The target is a type II toxin-antitoxin system RelE/ParE family toxin from Raoultibacter, or possibly one domain of it.

Target sequence: MIFLAVRLTMLDYVIGPAMRKDLKKIKSKDLAQIISAAIDSIREDPSCGTAKVGDLAGLVVYRFSHKGVSYRLGYYYSSERSAIVFSLFDTREDFYSRAKRVYDPKTLDASGSSVS

Starting minibinder: MEKEERLKELNNILYELQRKIRKIFRQFAREYPDLFEDVEEEEGFQYFKYEKEPDDPEFKRLKKELKFLIKIYEELLKEKEKLIKELEENQ

Computed backbone of the complex, before any changes:
Amino acid sequence: MIFLAVRLTMLDYVIGPAMRKDLKKIKSKDLAQIISAAIDSIREDPSCGTAKVGDLAGLVVYRFSHKGVSYRLGYYYSSERSAIVFSLFDTREDFYSRAKRVYDPKTLDASGSSVS
Amino acid sequence: MEKEERLKELNNILYELQRKIRKIFRQFAREYPDLFEDVEEEEGFQYFKYEKEPDDPEFKRLKKELKFLIKIYEELLKEKEKLIKELEENQ
């Protein structure tokens, strides 16, 4: 039996101001638990989301559904902060228009690498 | 370089190393599925197990690259842990 092993640590993170406001609106305990689990999964492996292109290049989006509603959680790695920034959380219907208004591609591209 | 600035630098390098290591693990799982047991993640470990190494230049190249990246990652992680301890002791 031959194996290759390494202990990869969870990445540091910060909650951005828009995301902080989004999280305060959540009243469902089940939804909050799903979001917390998603954050942990992303911190373990940021490539679990989908890297965006075009106007949102640099943003990675984690998708899930809960009780028939489709949600999006936006994040990126910031070299300046040396951490994952959780930047936005919303339903699919509102997420992308909000992301385009709030995020400058230069800010998202500051990490220099896709998390995917 | 001050310790806080070095810590930020190490975090960014470790992030890029982790991303490259995970990419190679995924490539192993995709290209050699019959050679590996399921990848298990226990308490932050990433690993592959295999019984017999194929006589395959691509496998050997990926294994060599993976071993090199893991070595650097573990060395830099040790440096980071030492820096964190030193910063905590100086506060």

All structures and outcomes here are computed predictions, with no affinity measurements behind them.

The first trial, E16R+Q18K+Y73W, ranks far worse than the starting design, which remains the reference, the best design so far. In the reference, Q18 on the binder's first helix and Y73 on its second both touch target L8 and hydrogen bond to the backbone of target T9. Y73 also reaches target V6 and the T9 side chain, while binder E16 has no steady contact. The variant cannot be placed reliably on the target. Lysine and tryptophan may disturb the closely fitted hydrogen bonds around T9, but no single mutation can be blamed.

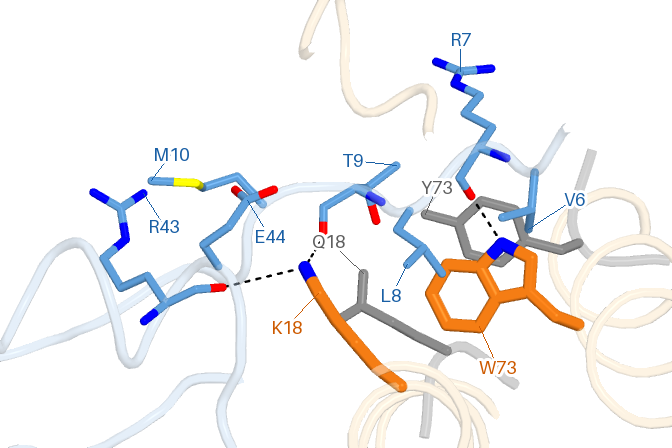
Q18K and Y73W beside target V6, L8 and T9, with old side chains in gray, new ones in orange and target residues in blue. These views use one predicted model apiece and draw its polar contacts as dashes; a bond that most other predictions lack is treated as absent in the text.

In the second trial, N11R+Q18H+G44L scores level with the reference and is not kept. On the first helix, R11 retains the asparagine's contact with target S82 and adds a salt bridge to target D12. H18 rests against target L8 and L11, with a hydrogen bond to the backbone of target E44 in place of the one to T9. In the binder's loop, glycine only grazed the target, whereas L44 pairs its backbone with target L8 and touches target E44. Binder K8 and E43 lose backbone hydrogen bonds, however, so gains and losses may cancel.

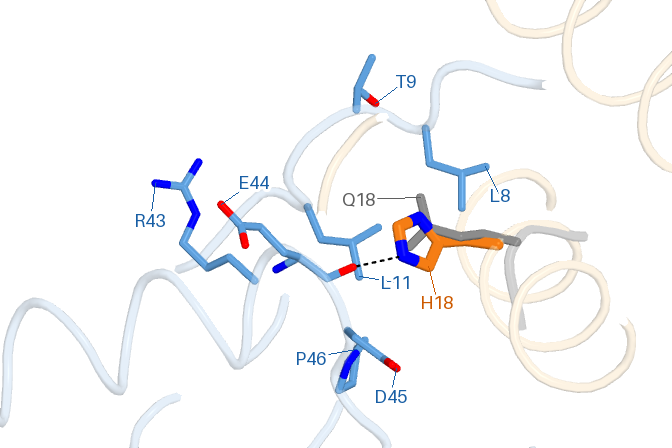
Q18H among target L8, T9, L11 and E44.

The third trial, N12D+E37L+L77V, is expected to hurt badly. Binder N12, on the first helix, hydrogen bonds to target Y77 and the backbone of target S79, and lies against S79 and S82. Binder L77, on the second helix, covers target T9, and loop residue E37 has no lasting contact. No dependable complex emerges for the variant. Aspartate has the shape of asparagine but is charged and cannot donate a side-chain hydrogen bond, while valine shortens the reach toward T9. Either could contribute.

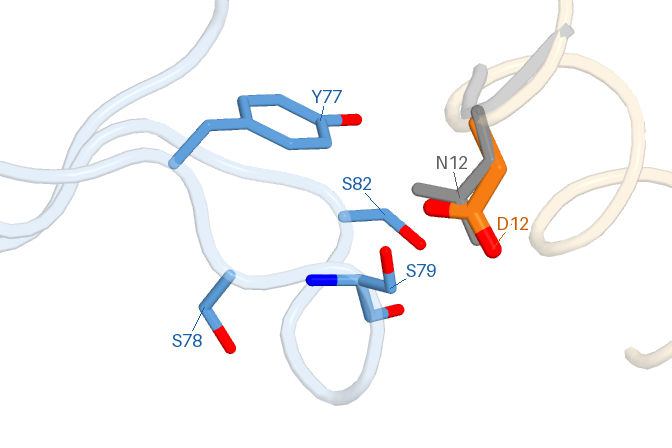
N12D near target Y77, S79 and S82, with the variant laid onto the earlier design's pose.

R19V, the fourth trial, scores below the reference. The long arginine on the first helix lies against V115 near the target's C terminus, whereas valine only brushes target P46 and S47. Binder Y15 and Q18 pick up contacts, but N12 loses its contact with target S82. The position seems to benefit from reach, and a β-branched valine is also less suited to a helix.

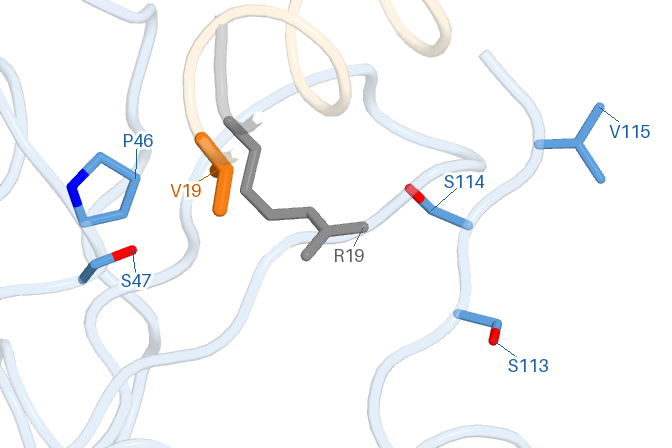
R19V with target P46, S47 and V115.

The fifth trial, Y50M, leaves the ranking essentially unchanged and is set aside. Binder Y50 ends a strand that runs alongside the target's N-terminal strand, where it pairs with the backbone of target I2 and touches its side chain. Methionine meets target F3 instead, as do binder F48, F59 and K63. This end of the interface appears able to rearrange at little cost.

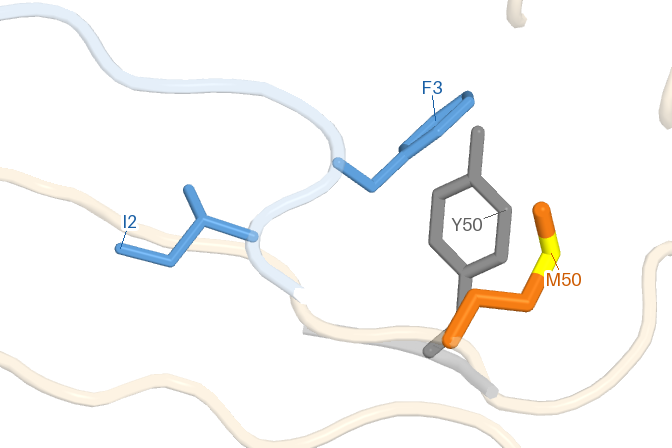
Y50M next to target I2 and F3.

R22K+E43N+K49R ranks worse in the sixth trial. From the first helix, R22 forms a salt bridge with target D45 and a hydrogen bond to the backbone of target E44. Lysine still touches target L8 and D45 but makes neither polar link. Loop residue N43 preserves the backbone bond to target R7, and R49 on the strand keeps target M1 while losing F3. Arginine's broad guanidinium group can serve several acceptors at once, which makes R22K a plausible cause, though it is not tested alone.

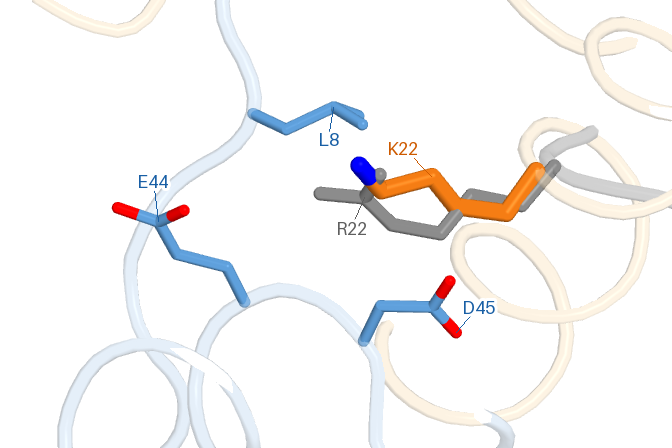
R22K facing target L8, E44 and D45.

The seventh trial, N12D+Y15F+Y47F, falls far below the reference. Binder Y15 sits on the first helix against target L11, Y77 and V115, and binder Y47 lies on the strand against target A5. Each loses only a hydroxyl, yet the variant has no trustworthy placement. N12D also appeared in the third trial, so suspicion of it grows, without clearing the two phenylalanines.

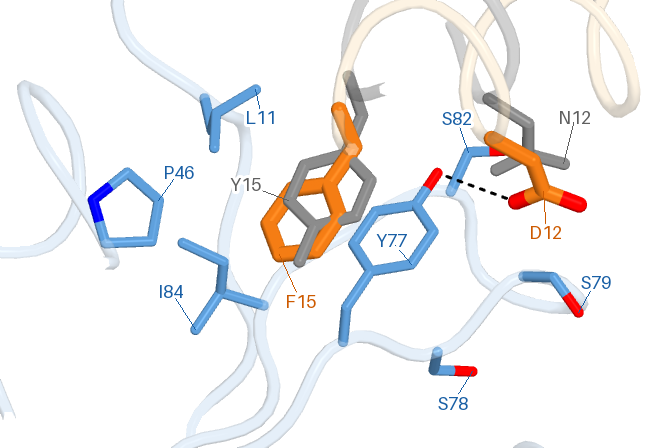
Y15F and N12D near target L11, Y77, S79 and S82.

F45M, in the eighth trial, is expected neither to help nor to hurt, and the reference stands. At the start of the binder's strand, phenylalanine touches target V6 and R7, and methionine keeps only R7. A flexible hydrophobic side chain apparently serves about as well as a ring here.

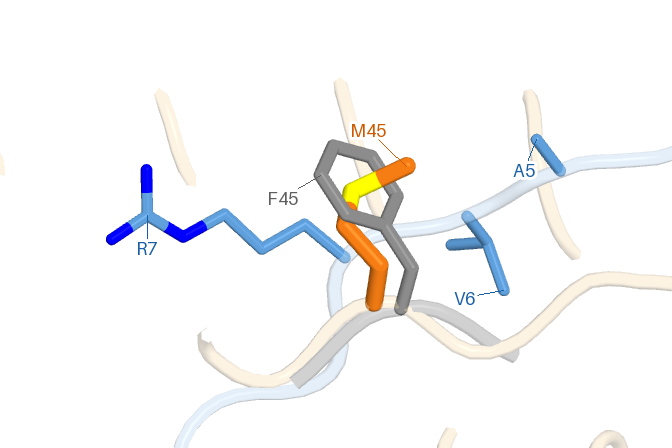
F45M alongside target A5, V6 and R7.

The ninth trial, F48L+Y50M+K63Y, ranks better and becomes the reference. On the binder's strand, L48 keeps its backbone pairing with target L4 and adds side-chain contact, while M50 holds target I2 as the tyrosine did. On the second helix, K63 scarcely reached target L4, but Y63 settles against both I2 and L4. Binder I70 now meets L4 too. A fuller hydrophobic enclosure of this leucine probably outweighs a new close approach between two negative charges, binder E43 and target E44. Y50M alone was neutral, which points toward the other mutations or the combination.

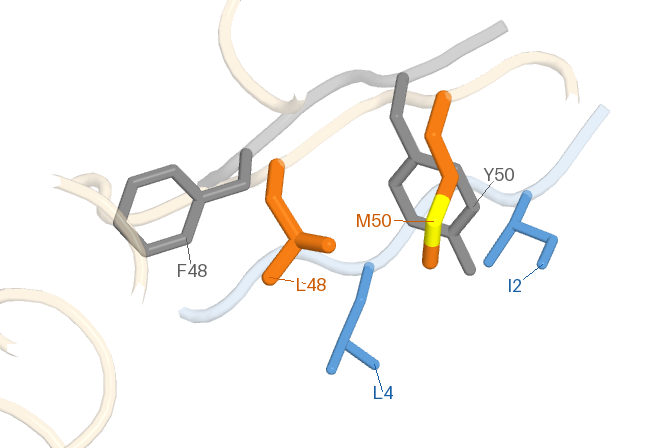
F48L and Y50M against target I2 and L4.

N12Q+Y73L+L77T, the tenth trial, scores far below this new reference and yields no reliable complex. Glutamine retains the amide of binder N12 but carries it farther out, which may misalign it with target Y77 and S79. Leucine at binder position 73 lacks the hydroxyl that bonds to target T9, and threonine at 77 offers T9 less hydrophobic surface. Two separate sites change together, so their shares in the result are unknown.

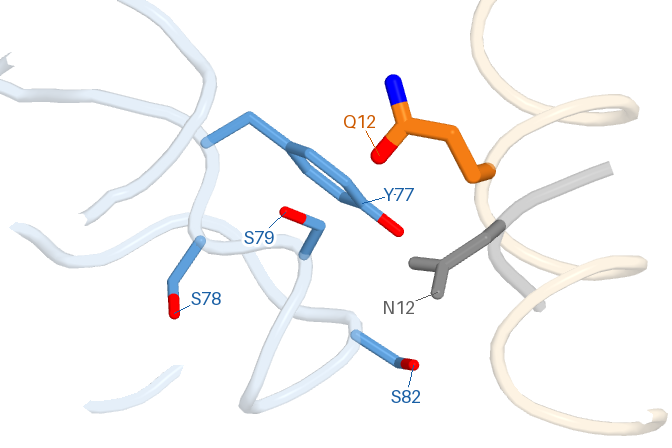
N12Q beside target Y77, S79 and S82.

In the eleventh trial, N12D+F45S+Q46D ranks far worse. Binder D12 keeps the hydrogen bond to target Y77 but loses the one to the S79 backbone, consistent with the loss of a donor. On the strand, S45 gives up the contact with target R7, and D46 still pairs with the backbone of target V6 but no longer covers L8. Binder G44 also loses its backbone pairing with L8. Short polar residues probably cover the target's strand poorly and favor strand geometry less, adding to any cost at position 12.

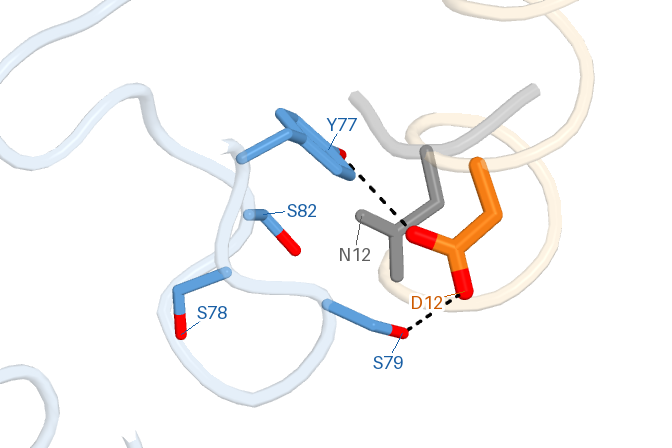
N12D with target Y77, S78, S79 and S82.

The twelfth trial, L66Y, is expected to hurt. Leucine and tyrosine both touch target L4 from the binder's second helix, so the differences lie elsewhere: binder Q46 shifts from target L8 to V6, and binder Y47 loses target A5. The larger ring may crowd the space around L4 and nudge the neighboring strand.

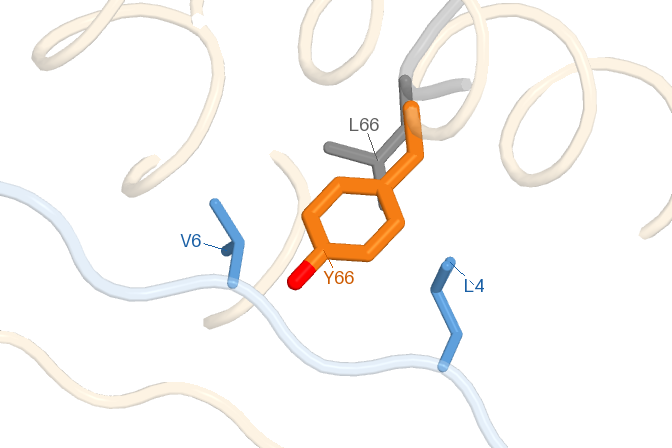
L66Y near target L4 and V6.

Q46L scores above the reference in the thirteenth trial and is carried forward. Like glutamine, leucine pairs with the backbone of target V6 and rests against target L8. Elsewhere, binder E51 gains target M1 and binder Y63 loses target I2. These small changes do not explain the gain by themselves. Most likely, a nonpolar side chain suits the hydrophobic surface of L8 better than an amide does.

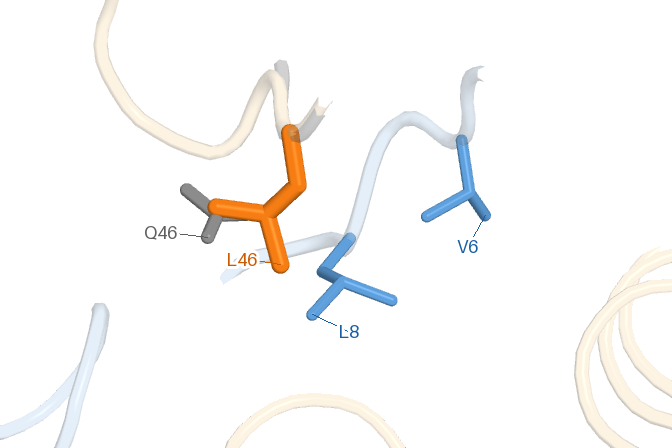
Q46L beside target V6 and L8.

The fourteenth trial, N11R+G44L+Y47A, is expected to help and becomes the reference. Binder N11 was only skimming the target, whereas R11 forms a salt bridge with target D12 and touches S82. Binder L44 keeps the glycine's backbone pairing with target L8 and spreads its side chain over target L8, T9, M10 and E44. Despite its size, binder A47 still touches target F3 and A5. The added charge pair and buried surface are likely sources of the gain. Yet N11R and G44L were neutral alongside Q18H in the second trial, so their value may depend on keeping Q18, on Y47A or on the remodeled strand.

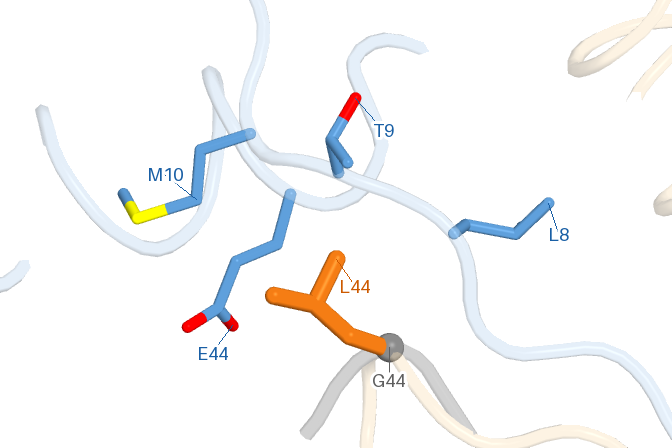
G44L against target L8, T9, M10 and E44.

E16S+Q18K+M50I ranks far worse in the fifteenth trial. Binder position 16 stays out of steady contact. K18 retains the hydrogen bond to the backbone of target T9 but loses the one to target E44, along with the contact with target L8. Binder I50 keeps only its backbone pairing with target I2, and binder L48 loses side-chain contact with target L4. Thinner packing at both sites could explain the drop, which a new salt bridge from binder R26 to target D45 does not offset.

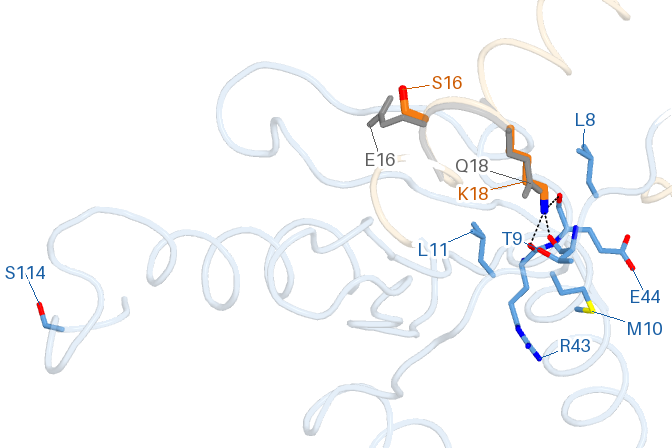
Q18K and E16S with target L8, T9, E44 and S114.

The sixteenth trial, E16S+L44W+M50W, also scores far below the reference. Binder W44 keeps the leucine's contacts and adds target R7, W50 still holds target I2, and S16 remains away from the target. Binder L48 again slips off the side chain of target L4, and binder K8 loses its backbone bond to target S82, although new salt bridges form to target D12 and D45. The contacts hardly account for so large a fall. The bulky rings may strain the fit, or losing E16 may affect the binder's own helix.

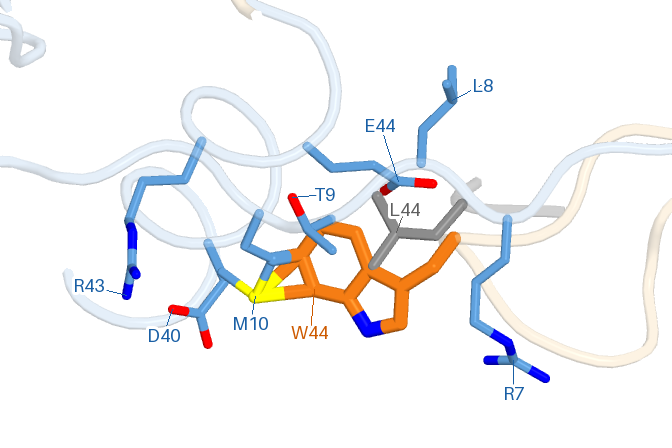
L44W among target R7, L8, T9, M10 and E44.

The best design is the one from the fourteenth trial, carrying N11R+G44L+Q46L+Y47A+F48L+Y50M+K63Y. It ranks far better than the start, and its interface is predicted with confidence.

Final sequence: MEKEERLKELRNILYELQRKIRKIFRQFAREYPDLFEDVEEEELFLALKMEKEPDDPEFKRLYKELKFLIKIYEELLKEKEKLIKELEENQ

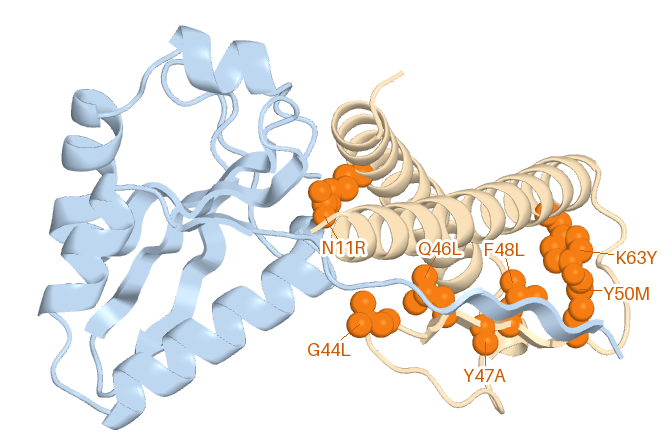
The whole final complex, with the target in pale blue, the binder in pale orange and the side chains that differ from the start as orange spheres.

For this target, the predictions favor a binder strand that pairs with the backbone of target I2, L4, V6 and L8 through positions 50, 48, 46 and 44. Medium-sized hydrophobic side chains suit these positions: methionine at 50 and leucine at the others. Between them, phenylalanine or methionine serves at 45, and alanine suffices at 47. From the second helix, binder Y63, L66 and I70 enclose target L4, while Y73 hydrogen bonds to target T9 and L77 covers it.

On the first helix, the predictions favor well-placed polar groups: arginine at 11 for target D12, asparagine at 12 for target Y77 and S79, glutamine at 18 for the backbone of target T9 and E44, and arginine at 22 for target D45. Binder Y15 adds a ring against target L11 and Y77, and R19 reaches the target's C-terminal tail.

Valine at 19 and tyrosine at 66 are each predicted to hurt on their own. The other warnings come only from combined mutations: replacing binder N12, E16, Y73 or L77, lysine at 18 or 22, short polar residues at 45 and 46, isoleucine at 50, and tryptophan at 44 or 50. In these models, a close fit appears to matter more than added bulk or extra salt bridges.